# Nanobody design against a carbon storage regulator

Target, the carbon storage regulator from Gammaproteobacteria: AMSYLVLQRHANEQIVLTANPDVSDEELIRNIRDQGIAVCVTRTGEKTLSLGISAPASMLILRAELLKPYVL

Starting nanobody (VHH): QVQLVETGGGLVQAGGSLRLSCAASGNGIILLVMGWFRQAPGKQRELVAAISLTGTTKYADSVKGRFTISRDNTKGSVYLQMNSLKPEDTAVYYCAADVLDSGGYTKIYWGRGTQVTVSS

Predicted starting complex, target first:
């Protein structure tokens, strides 16, 4: 199974792809080998970029600001 | 919906060590950032350490080099190894987590706290 997400980002903003913590390392590796990860620029704006990201369902696709430790 | 349970507090002599543990429970959640805060009597609650899902850490200056935060993503747990403890580390230690739910919203949850007492 695949996940697909379209995200808009500004310069210096990151998207993080990481393992779903509910899956084993073996399943993750197999899914990446079988399905791959694709990133496509879907639209460019004056100050923004839209990215289409396709990844196995065993991965999470997250806006990086959600992972800053000082959010707490 | 989300519960955080701290264990590992207690009484220890100065120079000693303790390890705090916190387990998170809940369905359909992602633990984005987990961390530890502490509050001593008469003082404001302060950040001790935090760790993101991908392992990025932050520490209070007062604990750097002495405390180590780590997490186990498969168990939904966060740990604080506290070495070279000082009386000024005496406080109630609280587990906290920034949790992403299935609807895409985030909320910070807090544990009830565990007492750490460091005697001279």
């Amino acid at each position: 199974a695949m996940s697909y997400l379209v995200l808009q980002r500004h310069a210096n903003e990151q998207i993080v792809l990481t393992a779903n913590p509910d899956v084993s390392d073996e399943e993750l590796i197999r899914n990446i080998r079988d399905q791959g990860i694709a990133v496509c620029v879907t639209r460019t704006g004056e100050k923004t970029l839209s990215l289409g990201i396709s990844a196995p369902a065993s991965m999470l696709i997250l806006r990086a600001e959600l992972l800053k430790p000082y959010v707490l | 919906q989300v519960q955080l349970v701290e264990t590992g507090g207690g009484l220890v002599q100065a120079g000693g060590s303790l390890r705090l543990s916190c387990a998170a429970s809940g369905n359909g959640i992602i633990l984005l950032v987990m961390g530890w805060f502490r509050q001593a009597p008469g003082k404001q609650r302060e950040l001790v350490a935090a760790i993101s899902l991908t392992g990025t850490t932050k520490y209070a200056d007062s604990v750097k080099g002495r405390f180590t935060i780590s997490r186990d993503n498969t168990k939904g747990s966060v740990y604080l190894q506290m070495n070279s403890l000082k009386p000024e580390d005496t406080a109630v230690y609280y587990c906290a987590a920034d949790v992403l739910d299935s609807g895409g919203y985030t909320k910070i949850y807090w544990g009830r706290g565990t007492q750490v007492t460091v005697s001279s």

The site is largely hydrophobic. It takes in the target's strand residues T18 and L60, helical L66 and L67, and the C-terminal tail through P69, Y70 and L72. The starting nanobody covers it with all three CDRs and framework residue F37. Numbering is sequential along each chain, with no antibody scheme, and all mutations are in the nanobody.

Every structure here is a model, and every statement about binding is a prediction drawn from a modeled interface, with nothing measured. Each candidate is built on the current lead, initially the starting design, and compared with it.

## 1. M34W, L53A and T54L

M34 in CDR1 grazes the target's L72. In CDR2, L53 skims target T18, L60, L62 and L67, while T54 rests on T18. The mutations are predicted to weaken binding and are dropped. The candidate cannot be placed reliably. Position 34 usually faces a nanobody's core, where tryptophan may be too bulky, but any of the three could be responsible.

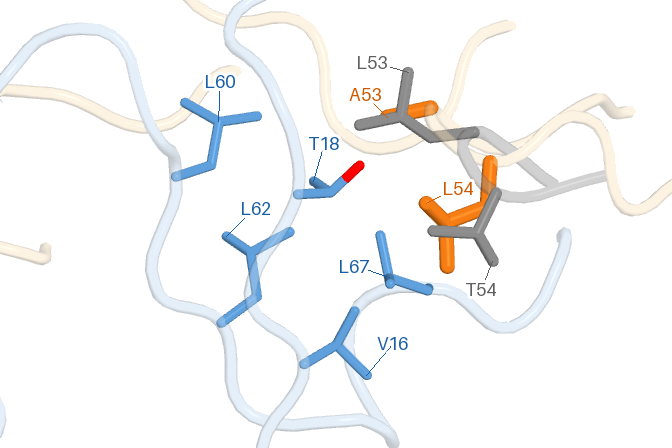
T54L and L53A near target T18, L60, L62 and L67, with old side chains in gray, new ones in orange and target residues in blue. Throughout, dashed lines are the polar contacts of just the one model drawn; a bond that most other predictions lack is treated as absent in the text.

## 2. L32G, V33L and K58V

In CDR1, L32 lies against target L66 and L67, and V33 against L67, P69 and L72. K58 in CDR2 meets P69 and Y70. Predicted affinity is far lower, and no dependable binding mode emerges. Glycine removes a hydrophobic side chain from the target's helix, a plausible cost, though the other mutations also disturb existing contacts.

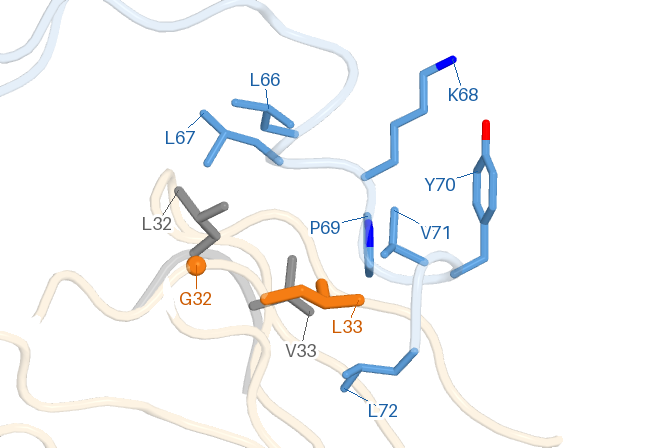
V33L and L32G laid onto the earlier design's pose, beside target L66 through L72.

## 3. A50Y

A50 in CDR2 sits against the target's P69. Tyrosine here is predicted to weaken binding sharply, and the model finds no convincing placement. Since this is the only mutation, the loss belongs to position 50. The likely reason is space: a methyl group already reaches the proline, leaving little room for an aromatic ring.

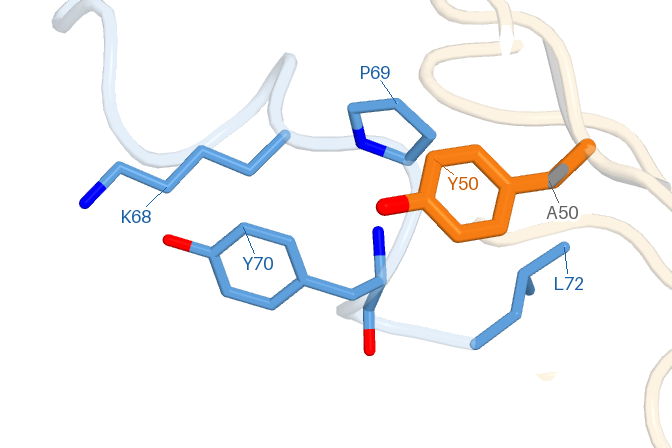
A50Y laid onto the earlier design's pose, near target K68, P69, Y70 and L72.

## 4. A50V and T54N

A50 touches target P69, and T54 touches target T18. With both replaced, predicted affinity falls steeply and the docking is uncertain. Even valine may crowd the proline, which would agree with the tyrosine result, but the more polar asparagine at 54 could also contribute.

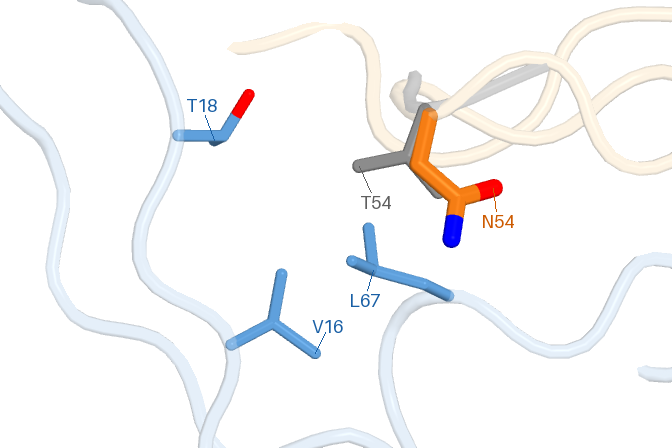
T54N laid onto the earlier design's pose, near target V16, T18 and L67.

## 5. I30T, L32P and S52W

I30 in CDR1 contacts target L60, L32 covers L66 and L67, and S52 in CDR2 meets L67. This candidate is predicted to bind much more weakly and has no trustworthy pose. Threonine reduces hydrophobic surface, proline constrains the backbone and tryptophan adds bulk, so there are several possible causes.

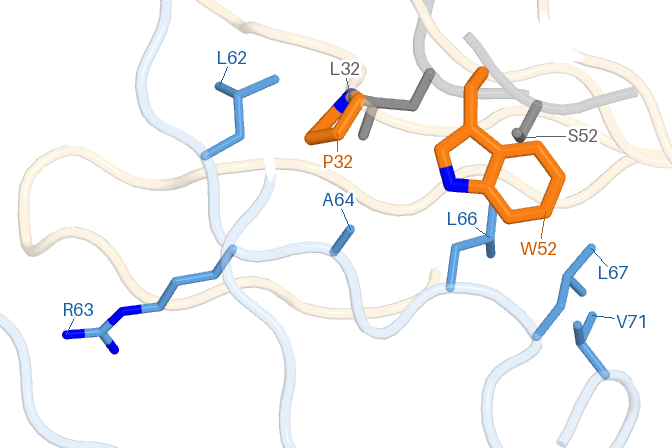
L32P and S52W near target L62, L66 and L67.

## 6. D98R

D98 in CDR3 only brushes the target's V71 and L72. Arginine is predicted to strengthen binding, and this candidate becomes the current lead. R98 lies against V71 and hydrogen-bonds to its backbone, while nanobody L32 gains contact with target L62. Arginine probably helps through its reach and its ability to donate hydrogen bonds to backbone carbonyls, which the short, acidic aspartate lacks.

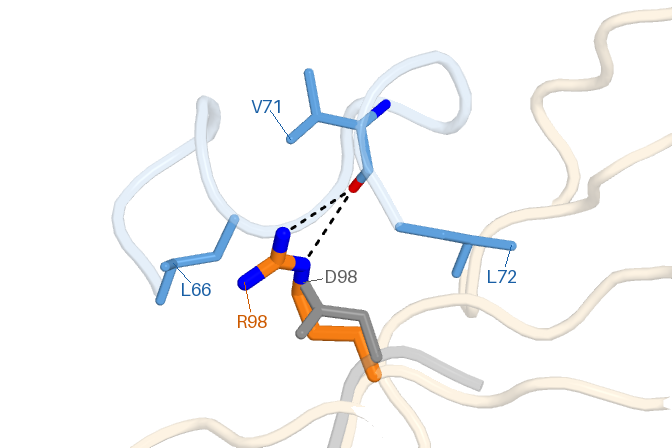
D98R beside target L66, V71 and L72.

## 7. R98D and G103S

R98 holds target V71 through packing and a backbone hydrogen bond, whereas G103 in CDR3 has no lasting target contact. Predicted affinity is much lower, with no reliable pose. Undoing the arginine presumably forfeits its benefit. The starting design does dock with D98, however, so serine may add a cost by restricting the loop.

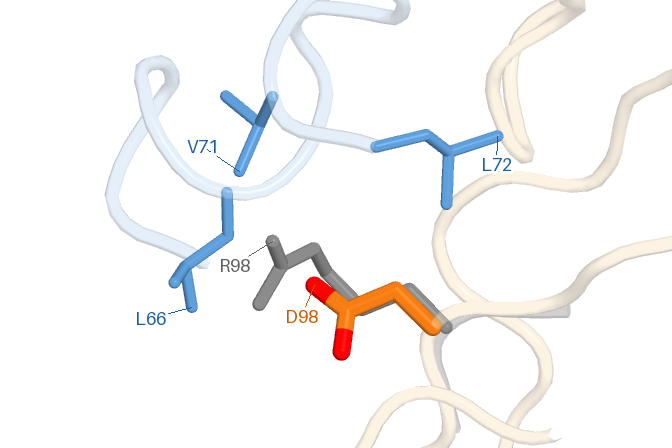
R98D beside target L66, V71 and L72.

## 8. L32I

In the current lead, L32 nestles against target L62 and L67. Its isomer isoleucine is predicted to weaken binding. I32 keeps those partners and also reaches L66, so the contacts do not explain the loss. Branching closer to the backbone may suit the loop or this leucine patch less well.

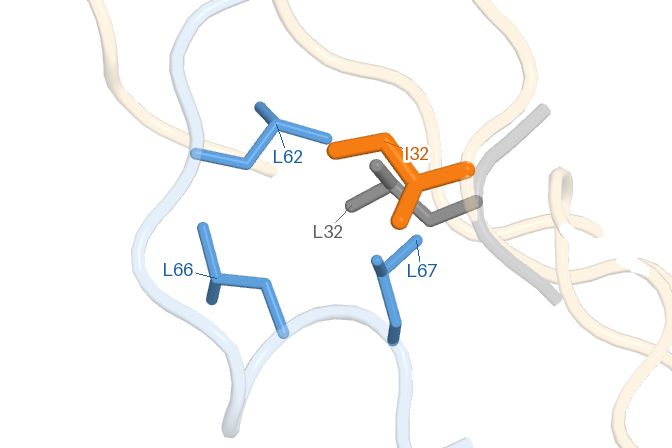
L32I among target L62, L66 and L67.

## 9. K58N

K58 lies along the target's P69 and Y70. Predicted affinity is essentially unchanged, and the current lead stays. N58 retains P69 but no longer reaches Y70, suggesting that neither lysine's charge nor its contact with the tyrosine matters much in this pose.

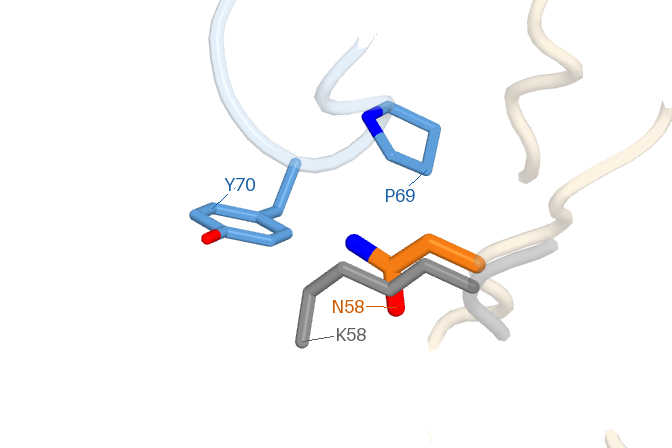
K58N next to target P69 and Y70.

## 10. L32M and A96T

L32 contacts target L62 and L67, and A96 at the base of CDR3 makes slight contact with L72. The pair is predicted to weaken binding greatly, and the complex is not modeled with confidence. Flexible methionine may fit less snugly than leucine, or threonine may crowd the loop's base.

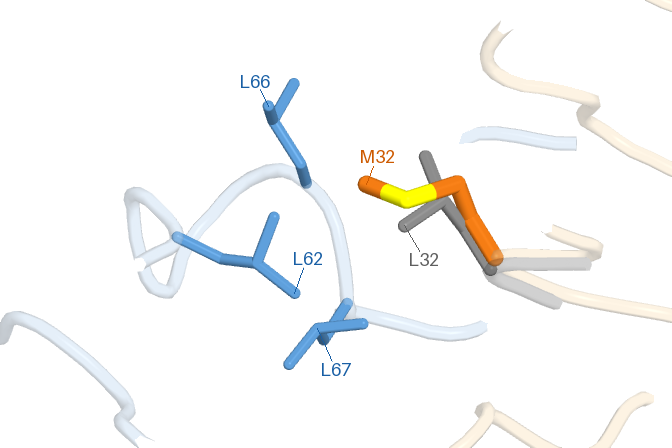
L32M among target L62, L66 and L67.

## 11. L32M, L53K and T106S

L32 sits on target L62 and L67, L53 skims T18 and the nearby leucines, and T106 in CDR3 grazes L66. Predicted affinity drops far below the current lead's, without a settled pose. Lysine brings a charge toward a hydrophobic surface, which could be costly. L32M is shared with the previous candidate, but is never tested alone.

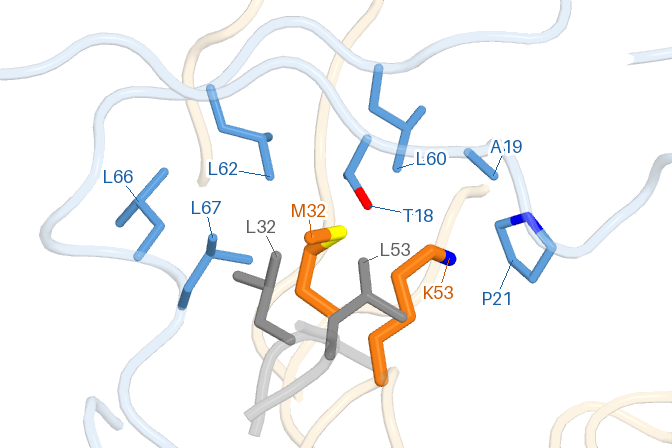
L32M and L53K near target T18, P21, L60, L62, L66 and L67.

## 12. G35H and S52T

G35 at the end of CDR1 is in marginal contact with target L72, and S52 touches L67. Together the mutations are predicted to strengthen binding, and both pass into the current lead.

H35 lies against target P69 and Y70 and hydrogen-bonds to the Y70 backbone, while T52 stays on L67. The pose shifts: nanobody I30 gains target P21, F37 gains Y70 and R45 gains L72. Meanwhile V33 loses P69 and L72, and T56 loses P69. Histidine plausibly fills space left by glycine and anchors the tail, although threonine's share cannot be separated out.

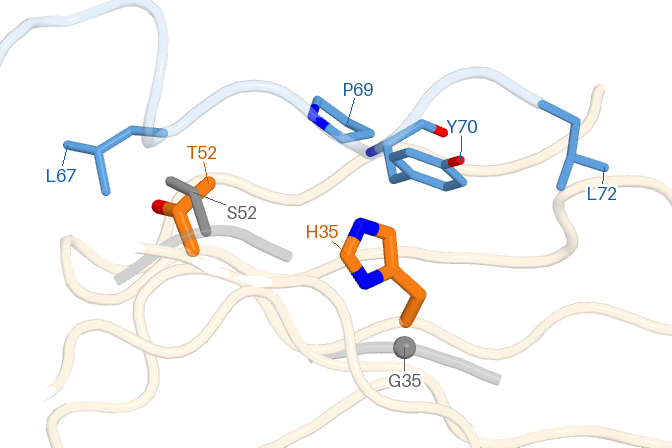
G35H and S52T near target L67, P69, Y70 and L72.

## 13. L32I and K58N

In the shifted pose, L32 still meets target L62 and L67, and K58 touches P69. Predicted affinity is far lower. I32 adds L66, N58 hydrogen-bonds to the P69 backbone, and nanobody T52 and T56 gain contacts with the tail. However, H35 loses its packing against P69 and Y70, and F37 loses Y70. The new contacts apparently do not make up for that looser hold around the tyrosine.

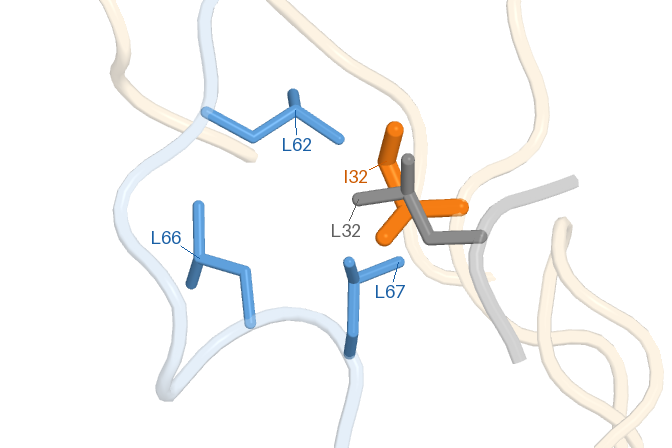
L32I beside target L62, L66 and L67.

## 14. L32A and T54N

L32 rests on target L62 and L67, and T54 on T18. The mutations are predicted to weaken binding substantially. A32 only grazes L66 and L67, N54 scarcely reaches T18, and the pose moves. Nanobody L53 trades target P21 for L67, F37 loses Y70, and R98 loses a hydrogen bond it now makes to the L66 backbone. Thinner packing at either mutated position may let the nanobody slip.

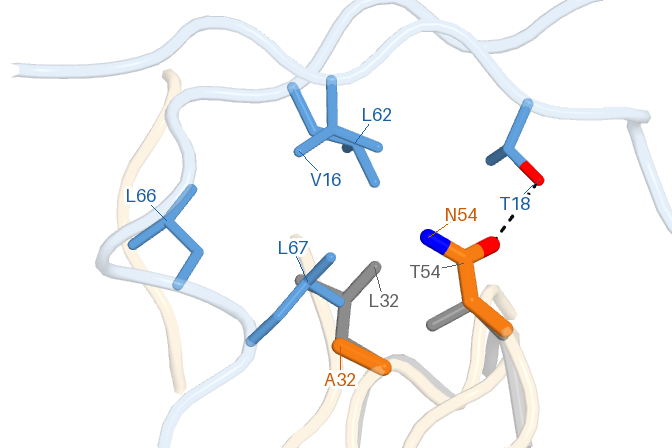
L32A and T54N near target V16, T18, L62, L66 and L67.

## 15. L32I

L32, against target L62 and L67, is now changed alone in the lead carrying H35 and T52. Predicted affinity is lower. As in candidate 8, I32 adds L66 without benefit, pointing to a preference for leucine's shape. The loss is smaller than in candidate 13, so K58N seems to add a cost in that pairing.

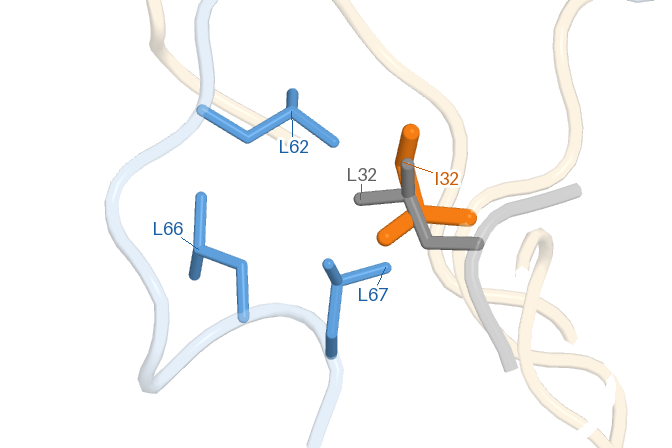
L32I against target L62, L66 and L67.

## 16. L53F and R98T

L53 now leans on target P21. R98 lies against L66 and hydrogen-bonds to the backbone of L66 and K68. Replacing both is predicted to weaken binding severely, leaving no credible pose. Threonine is probably too short to keep those bonds, and phenylalanine may crowd P21.

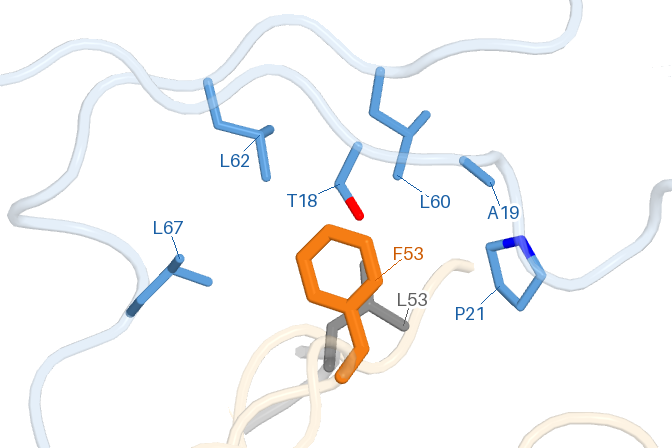
L53F near target T18, P21, L60, L62 and L67.

## 17. L53W and R98F

Aromatic rings replace L53, on target P21, and R98, on the L66 and K68 backbone. Predicted affinity is much lower, and placement is again uncertain. Phenylalanine's side chain cannot donate hydrogen bonds, which fits the reading of position 98 so far, though tryptophan's bulk may also matter.

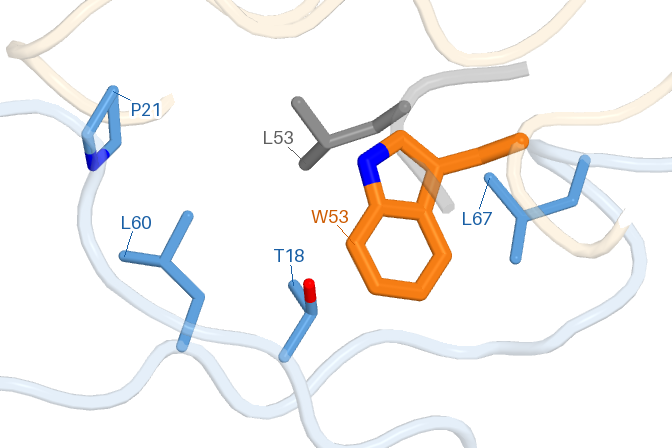
L53W near target T18, P21, L60 and L67.

## 18. V33L and I108V

V33 touches target L67 and K68, and I108 in CDR3 touches Y70. These conservative mutations are predicted to weaken binding markedly, and the model cannot settle on a complex. One side chain lengthens and the other shortens, so crowding near L67 and a gap beside Y70 are both possible.

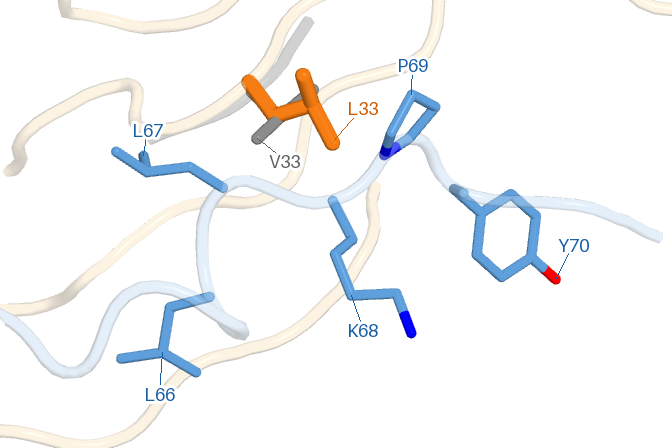
V33L beside target L66 through Y70.

## 19. L53V, K58N and Y105R

L53 contacts target P21, K58 contacts P69, and Y105 in CDR3 has no persistent partner on the target. Predicted affinity is higher, and all three mutations enter the current lead. V53 and N58 keep the same partners, and R105 also makes no stable contact. Framework L47 gains target P69, while L32 loses L67. These small changes do not clearly explain the gain, and no single mutation can be credited.

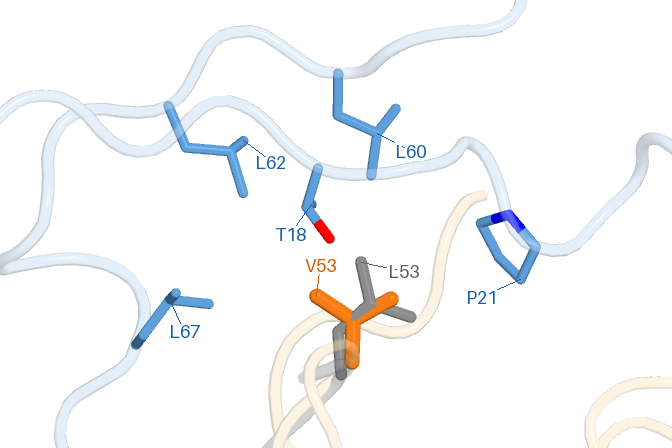
L53V near target T18, P21, L60, L62 and L67.

## The resulting design

Candidate 19 is the best overall, carrying G35H, S52T, L53V, K58N, D98R and Y105R. Its predicted affinity is far higher than the starting design's, and its modeled interface is moderately confident.

Final sequence: QVQLVETGGGLVQAGGSLRLSCAASGNGIILLVMHWFRQAPGKQRELVAAITVTGTTNYADSVKGRFTISRDNTKGSVYLQMNSLKPEDTAVYYCAARVLDSGGRTKIYWGRGTQVTVSS

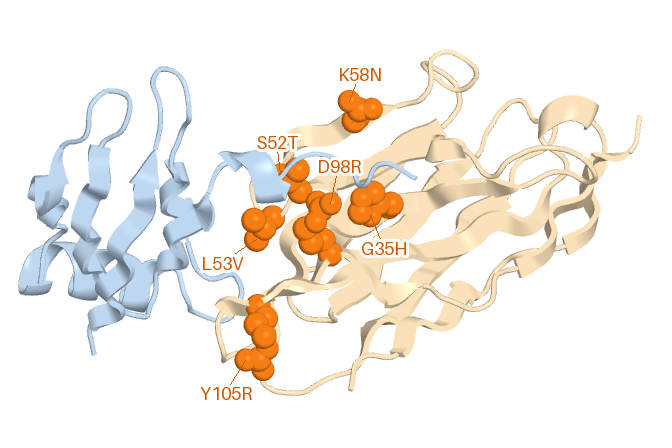
The whole final complex, with the target in pale blue, the nanobody in pale orange and side chains that differ from the start as orange spheres.

## What this target wants from a binder

The predictions favor hydrophobic packing combined with hydrogen bonds to the target's exposed backbone. Arginine at nanobody position 98 has the clearest support, as it raises predicted affinity alone and ends up bonding to target L66 and K68. Histidine at 35, introduced together with T52, bonds to the Y70 backbone. Around it, nanobody F37, R45, I108 and W110 enclose the target's Y70 and L72.

Over the target's leucines, the models favor leucine at 32, with I30, V33 and T52 covering L60 and L67. Target P69 appears to need a small neighbor at 50, flanked by L47 and either lysine or asparagine at 58. Valine or leucine at 53 suits target P21, and T54 keeps contact with T18.

The predictions argue most directly against tyrosine at 50, isoleucine at 32 and aspartate at 98. Other replacements at 32 and 98, leucine at 33, asparagine at 54 and aromatic or charged residues at 53 also fare poorly, though only in combinations. Extra contacts alone do not ensure higher predicted affinity, particularly when packing around target Y70 is lost.